# A nanobody against a DNA ligase D phosphoesterase domain

A lysine stands on one of this target's loops, offering a charged tip for polar partners and a long stem for rings to lean on. The target is a DNA ligase D 3'-phosphoesterase domain-containing protein from a Candidatus Aenigmatarchaeota archaeon, and the binder is a nanobody. All structures and binding effects here were predicted by computation, not measured in a laboratory.

Target sequence: MPEKKKIFVVHDHRSKQHHFDFRLQWKGSLKSWAIPKKIDPKNLTSRKLAIPTENHPLSYASFQGTIQEGYGKGTVKIWDSGEWEPISLKENKWVFTLKGKRLKGTFVLVRFPAGWLFFKKKS

Starting nanobody: QVQLVETGGGLVQPGGSLKLSCAASGSSVTSYYMGWYRQAPGKQRELVATMNPKGNTLSEDSVKGRFTISRDNAKNTVYLQMNSLKPEDTAVYYCNAIRVGPYLEDYWGQGTQVTVSS

Computed backbone of the complex, before any changes:
């Protein structure tokens, strides 16, 4: 089979609280981070706390709907999706491109002992 | 759930110091990503410093070396030590508690004003 596209999705998760989930297709699953503060397309260079969460199956990338009970209870909508491409993947720093409808350009996930920061790299 | 009350703000001259406190009730601060955010007039609220549940810390580049987040688990209180204060640090400072579980918990205090002026 030819090379597979690598997808990303940003889920807008609304329950008692509103947050975003940022997910990257990587090695057969969706590597995921919760982003508690709103991602603003007009201010993407501001660094956002990103909290690693469990990987999800690839099929979850297309999920939208209401989860009535249990884990993840609330409403999930796709806020953005598209292809992503790695530029540099180091243990503590991922630099990559996003080709979404809202998120476009070069983005960074950098890990510190306290957690991760997510932001768009300035050109 | 957790309730957060900030204290310790005030007026200070450039180069001075302040220590902010965030007293938490209802749940242990060790269950949360605790953080300090600030909002200057006309600007978006921005992260200043954060501490994960294990106690590891991060300060933003603009305050690194000058501001330090810490906590006292026995008092269920988080602090922000602010040194070498500059007029640019003038803002309302907010305490924040985040816990990721089946759903995200995100709690804010009401804020405390810090004003740095000559």
């Amino acid at each position: 089979m030819p090379e597979k596209k690598k997808i990303f999705v940003v889920h807008d998760h609304r329950s008692k609280q509103h947050h975003f989930d940022f997910r990257l297709q990587w090695k057969g699953s969706l590597k995921s981070w919760a982003i508690p503060k709103k991602i603003d397309p007009k201010n993407l260079t501001s660094r956002k706390l990103a909290i690693p969460t469990e990987n999800h199956p690839l099929s979850y990338a297309s999920f939208q709907g209401t989860i009535q009970e249990g884990y993840g209870k609330g409403t999930v909508k796709i806020w953005d999706s598209g292809e992503w491409e790695p530029i540099s993947l180091k243990e503590n720093k991922w630099v990559f491109t996003l080709k979404g409808k809202r998120l476009k350009g070069t983005f960074v996930l950098v890990r510190f002992p306290a957690g991760w920061l997510f932001f768009k790299k300035k050109s | 759930q957790v309730q957060l009350v900030e204290t310790g703000g005030g007026l200070v001259q450039p180069g001075g110091s302040l220590k902010l406190s965030c007293a938490a009730s209802g749940s242990s601060v060790t269950s949360y990503y605790m953080g300090w955010y600030r909002q200057a007039p006309g600007k978006q609220r921005e992260l200043v410093a954060t501490m994960n549940p294990k106690g590891n810390t991060l300060s933003e580049d603009s305050v690194k070396g000058r501001f330090t987040i810490s906590r006292d688990n026995a008092k269920n209180t988080v602090y922000l030590q602010m040194n070498s204060l500059k007029p640019e640090d003038t803002a309302v400072y907010y305490c924040n508690a985040i816990r990721v579980g089946p759903y995200l918990e995100d709690y804010w205090g009401q804020g405390t004003q810090v004003t740095v002026s000559s």

Numbering runs sequentially along each chain, without an antibody scheme. That lysine, the target's Lys37, initially met the binder's Tyr37, Asn96, Asp106 and Trp108. A script chose the swaps, making each design from the best so far, the incumbent, and comparing it with that incumbent.

## The CDR3 tip and the CDR2 face

Swapping glycine 101 to phenylalanine was predicted to be neutral for binding. The CDR3 glycine had only grazed the target's Tyr71, whereas the new ring packed against it. Neither this nor new contacts elsewhere brought a clear benefit, and the starting design remained the incumbent.

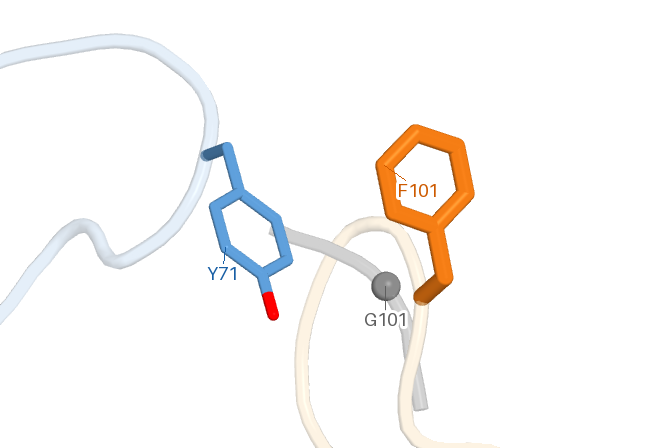
Glycine 101 to phenylalanine beside the target's Tyr71, with the old side chain in gray, the new one in orange and target residues in blue. Only one of the repeated predictions is pictured each time, with dashes for its possible hydrogen bonds; the text goes by what most predictions agree on, which may be fewer bonds.

The next design modeled threonine 50 to valine, which appeared to enhance binding. Both side chains only brushed the target's Leu49 and Ala114, so the contacts did not explain the gain. Valine has threonine's shape with a methyl in place of the hydroxyl, which may suit these nonpolar neighbors. This design became the incumbent.

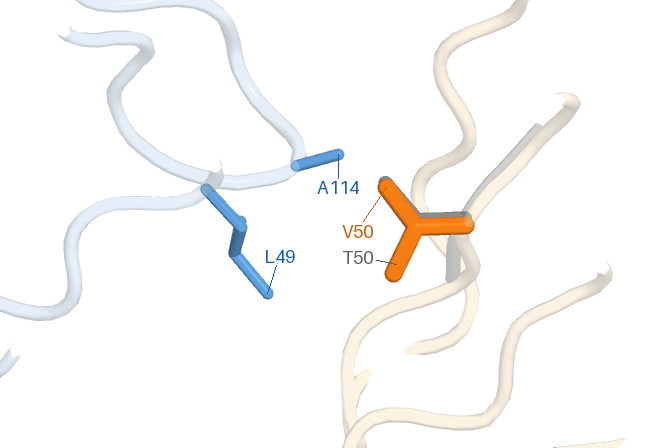
Threonine 50 to valine, with the target's Leu49 and Ala114.

Asparagine 52 to arginine sharply weakened predicted affinity and was dropped. Like the CDR2 asparagine, arginine hydrogen-bonded to the backbone of the target's Pro113 and packed on Ala114. With those contacts preserved, the cause was unclear, though a long, charged side chain may be costly to fit here.

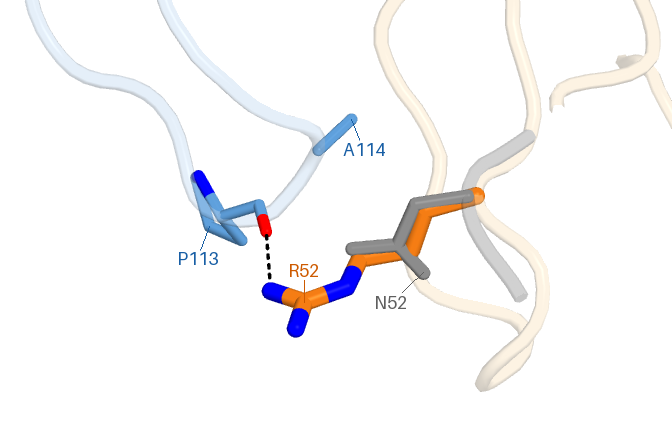
Asparagine 52 to arginine, with the target's Pro113 and Ala114.

For modeled binding, asparagine 56 to glycine together with leucine 104 to phenylalanine was beneficial. Glycine gave up most of the packing on the target's Pro113 and Ala114. In CDR3, phenylalanine kept leucine's contacts with the target's His19 and Pro36 and also reached Gln17 and His18, as a broad ring can. Elsewhere, the binder's Leu47 and Val50 settled against the target's Leu49. Neither swap could be credited alone, and both entered the incumbent.

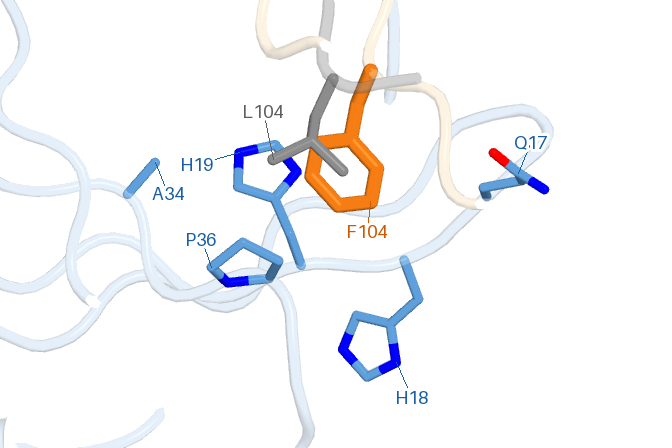
Leucine 104 to phenylalanine, with the target's Gln17, His18, His19, Ala34 and Pro36.

Modeling asparagine 52 to aspartate suggested badly impaired binding, so the incumbent stood. The hydrogen bond moved from the backbone of the target's Pro113 to that of Ala114, and the binder's Thr57 lost its own backbone bond to Ala114. Aspartate matches asparagine in size but is charged and lacks the amide hydrogens that can bond to a backbone carbonyl, which may explain the rearrangement.

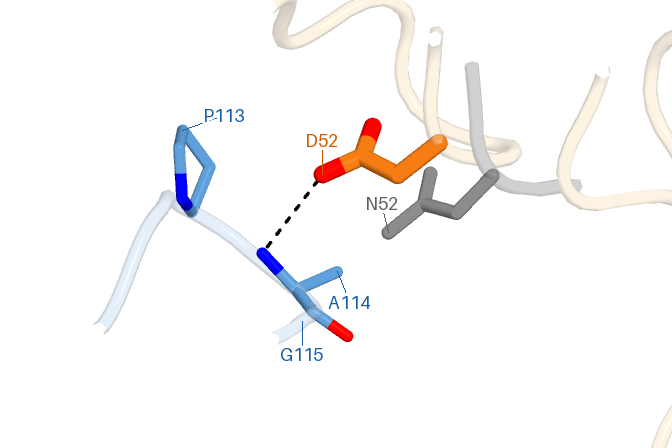
Asparagine 52 to aspartate, with the target's Pro113, Ala114 and Gly115.

## Around the target's Lys37 and Ile51

Asparagine 96 to tyrosine greatly lowered computed affinity and was not kept. The asparagine had hydrogen-bonded to the target's Lys37, while tyrosine found no stable partner on the target. A compact amide was probably better placed to meet the lysine's tip than a hydroxyl at the end of a bulky ring.

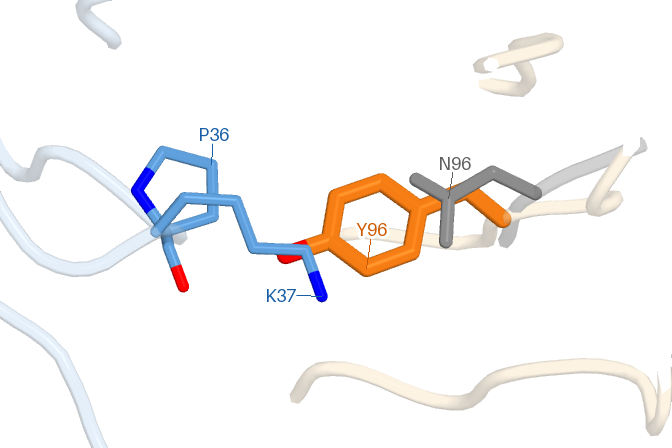
Asparagine 96 to tyrosine, with the target's Pro36 and Lys37.

Valine 100 to serine was predicted to be highly detrimental, leaving the incumbent in place. Valine had packed on the target's Ala34 and Ile51, both on strands. Serine lost those contacts and merely skimmed the target's Thr53 and Tyr71. A small polar side chain presumably left this hydrophobic patch poorly covered.

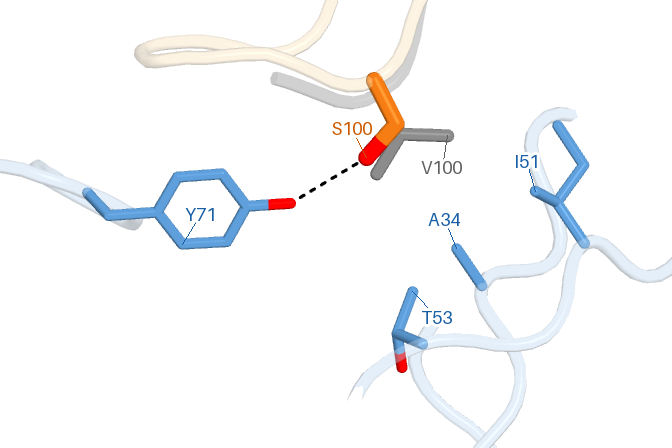
Valine 100 to serine, with the target's Ala34, Ile51, Thr53 and Tyr71.

Another design paired asparagine 52 to phenylalanine with valine 100 to proline, and modeled binding suffered severely. The nanobody could not be placed reliably, so no new contacts could be read. Phenylalanine cannot make asparagine's hydrogen bond to the target's Pro113, and proline constrains the CDR3 backbone. Either or both could have been responsible, and neither was kept.

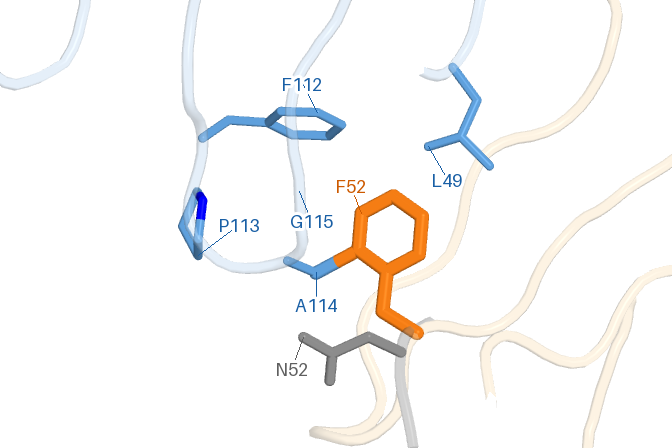
Asparagine 52 to phenylalanine, with the target's Leu49 and its Phe112 to Gly115 stretch.

## The CDR3 flank and the target's Pro113 loop

Tyrosine 107 to phenylalanine left predicted affinity about where it was. The tyrosine had scarcely reached the target's Gln17, and phenylalanine made no lasting contact. The hydroxyl seemed to matter little at this edge of the interface, and the incumbent kept its tyrosine.

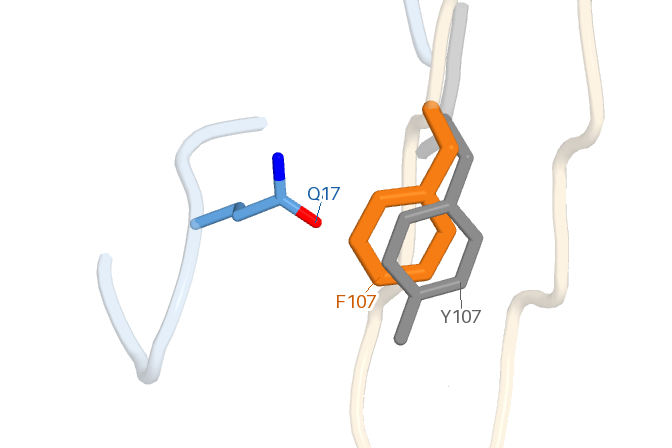
Tyrosine 107 to phenylalanine, with the target's Gln17.

For computed binding, asparagine 52 to tyrosine was very damaging, and it was discarded. No trustworthy pose emerged to compare with asparagine's hold on the target's Pro113 and Ala114. Taken with the earlier swaps here, this suggested a spot that needs a side chain both small and uncharged.

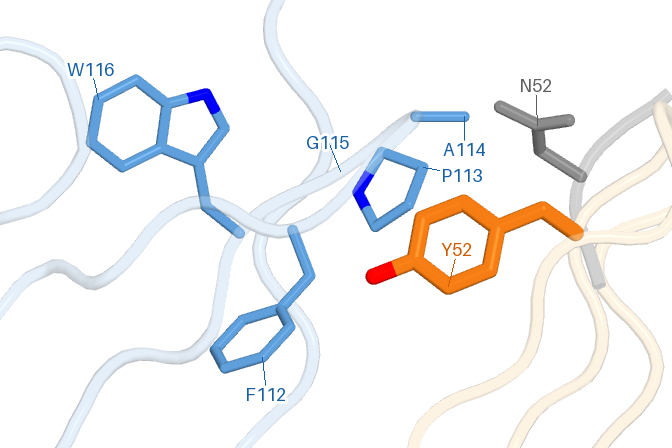
Asparagine 52 to tyrosine, with the target's Phe112 to Trp116 stretch.

Phenylalanine 104 to isoleucine was modeled alongside aspartate 106 to serine, and the pair appeared to impair binding greatly. Isoleucine retained the target's His19 and Pro36 and picked up Ala34, but lost Gln17 and His18. Serine kept the backbone hydrogen bond to the target's Gln17 but not the salt bridge to Lys37. The two losses could not be separated, and the incumbent stayed.

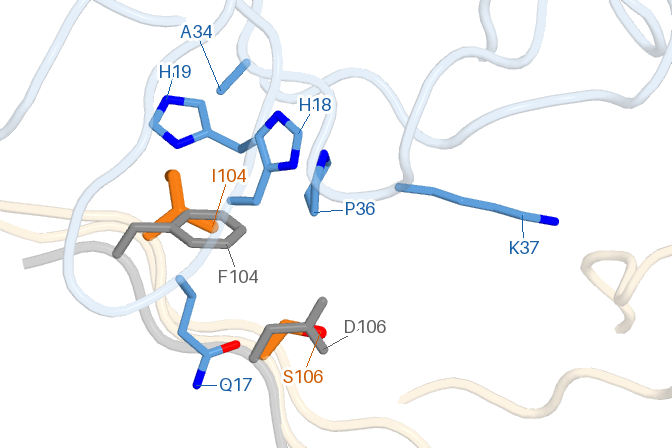
Phenylalanine 104 to isoleucine and aspartate 106 to serine, with the target's Gln17, His18, His19, Pro36 and Lys37.

On its own, aspartate 106 to glycine cut predicted affinity steeply and was set aside. Both the salt bridge to the target's Lys37 and the backbone bond to Gln17 disappeared. The nanobody shifted, its Tyr37 leaving the lysine and its Glu60 pairing with it instead. The aspartate thus seemed to help fix the whole pose, though glycine's flexibility may also have contributed.

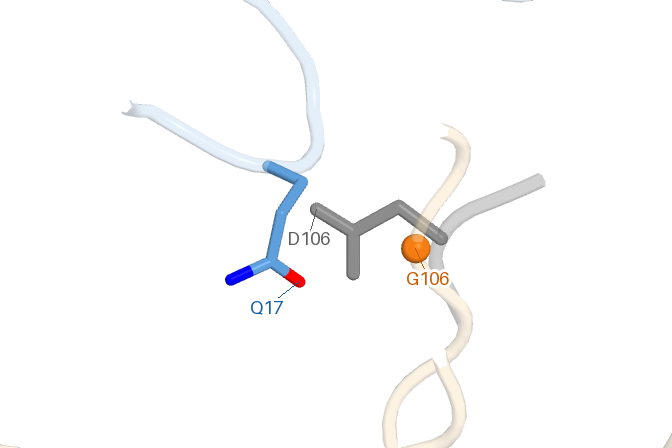
Aspartate 106 to glycine near the target's Gln17, with the old binder laid onto the new pose.

## Across the CDR contact surface

Valine 100 to leucine was beneficial for predicted binding. Leucine packed on the same target residues as valine, Ala34 and Ile51, so no new partner accounted for the gain. Its extra carbon plausibly covered the hydrophobic patch more fully, which would also fit the result with serine. This design took over as the incumbent.

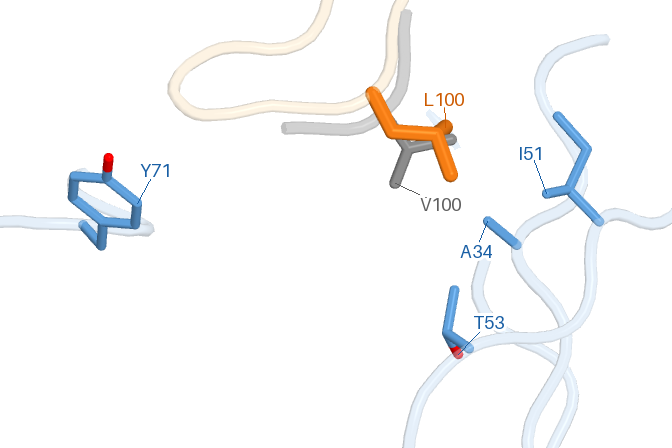
Valine 100 to leucine, with the target's Ala34, Ile51, Thr53 and Tyr71.

A design combining glycine 56 to glutamine and aspartate 106 to glutamine appeared to impair modeled binding. The binder's Gln56 restored packing on the target's Pro113 and Ala114, although its neighbor Thr57 lost the backbone bond there. Gln106 kept the backbone bond to the target's Gln17 but had no charge for a salt bridge, and the binder's Tyr37 and Asn96 also let go of Lys37. This fitted a need for an acid at 106 without isolating it, and neither swap was retained.

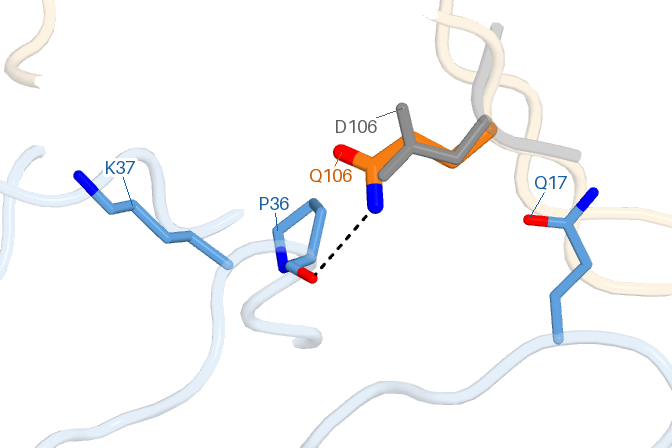
Aspartate 106 to glutamine, with the target's Gln17, Pro36 and Lys37.

Tyrosine 33 to glycine, made with serine 59 to tyrosine, drastically weakened expected affinity and yielded no dependable pose. The CDR1 tyrosine had packed on the target's Ile51, while the CDR2 serine had lightly touched the target's Phe112. Removing one ring may have uncovered a hydrophobic surface, or adding the other may have caused crowding. The incumbent was unchanged.

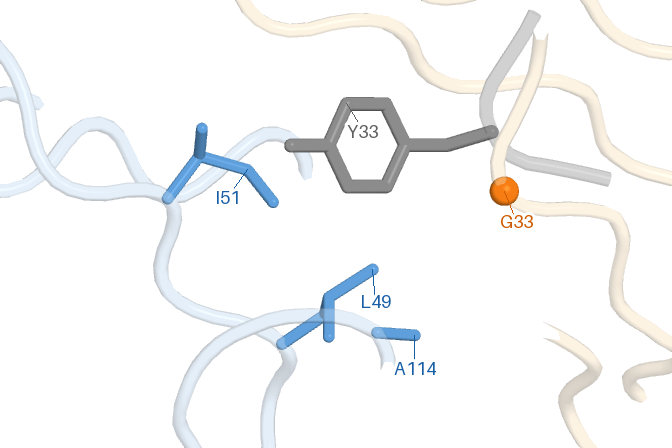
Tyrosine 33 to glycine, with the target's Leu49, Ile51 and Ala114.

Valine 50 to threonine plus phenylalanine 104 to leucine was computed to be detrimental. Both swaps restored starting residues. Threonine sat as loosely as valine by the target's Leu49 and Ala114, leucine lost the target's His18, and the binder's Leu58 slipped off Ala114 and Gly115. Since valine had already helped on its own, the drop did not establish a separate benefit for phenylalanine. The incumbent kept both.

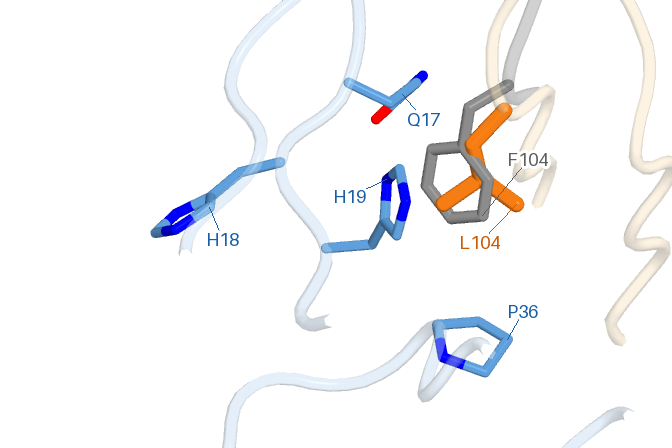
Phenylalanine 104 to leucine, with the target's Gln17, His18, His19 and Pro36.

## What this target wants

The best design carried threonine 50 to valine, asparagine 56 to glycine, valine 100 to leucine and leucine 104 to phenylalanine. It was predicted to bind far better than the start, with a confidently modeled interface.

Final nanobody: QVQLVETGGGLVQPGGSLKLSCAASGSSVTSYYMGWYRQAPGKQRELVAVMNPKGGTLSEDSVKGRFTISRDNAKNTVYLQMNSLKPEDTAVYYCNAIRLGPYFEDYWGQGTQVTVSS

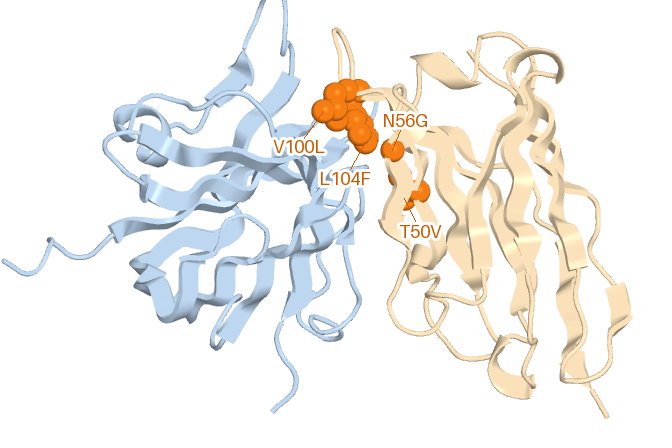
The final complex, with the target in pale blue, the binder in pale orange and side chains that differ from the start as orange spheres.

The predictions favored surrounding the target's Lys37 with an acid at binder position 106 and a compact amide at 96, while the rings of Tyr37 and Trp108 packed against it. At the target's Pro113 loop, they favored asparagine at binder position 52 over every replacement tried, with the binder's Thr57 and Leu58 making contact alongside.

On the nonpolar surfaces, they favored leucine at 100 against the target's Ala34 and Ile51, and valine at 50 near Leu49. Phenylalanine at 104, glycine at 56 and tyrosine at 33 also belonged to the favored design, but were tested only alongside other swaps.

The predictions argued against charge or bulk at binder position 52, a large ring at 96, a small polar residue at 100 and loss of the acid at 106. Phenylalanine at 101 or 107 offered no clear gain.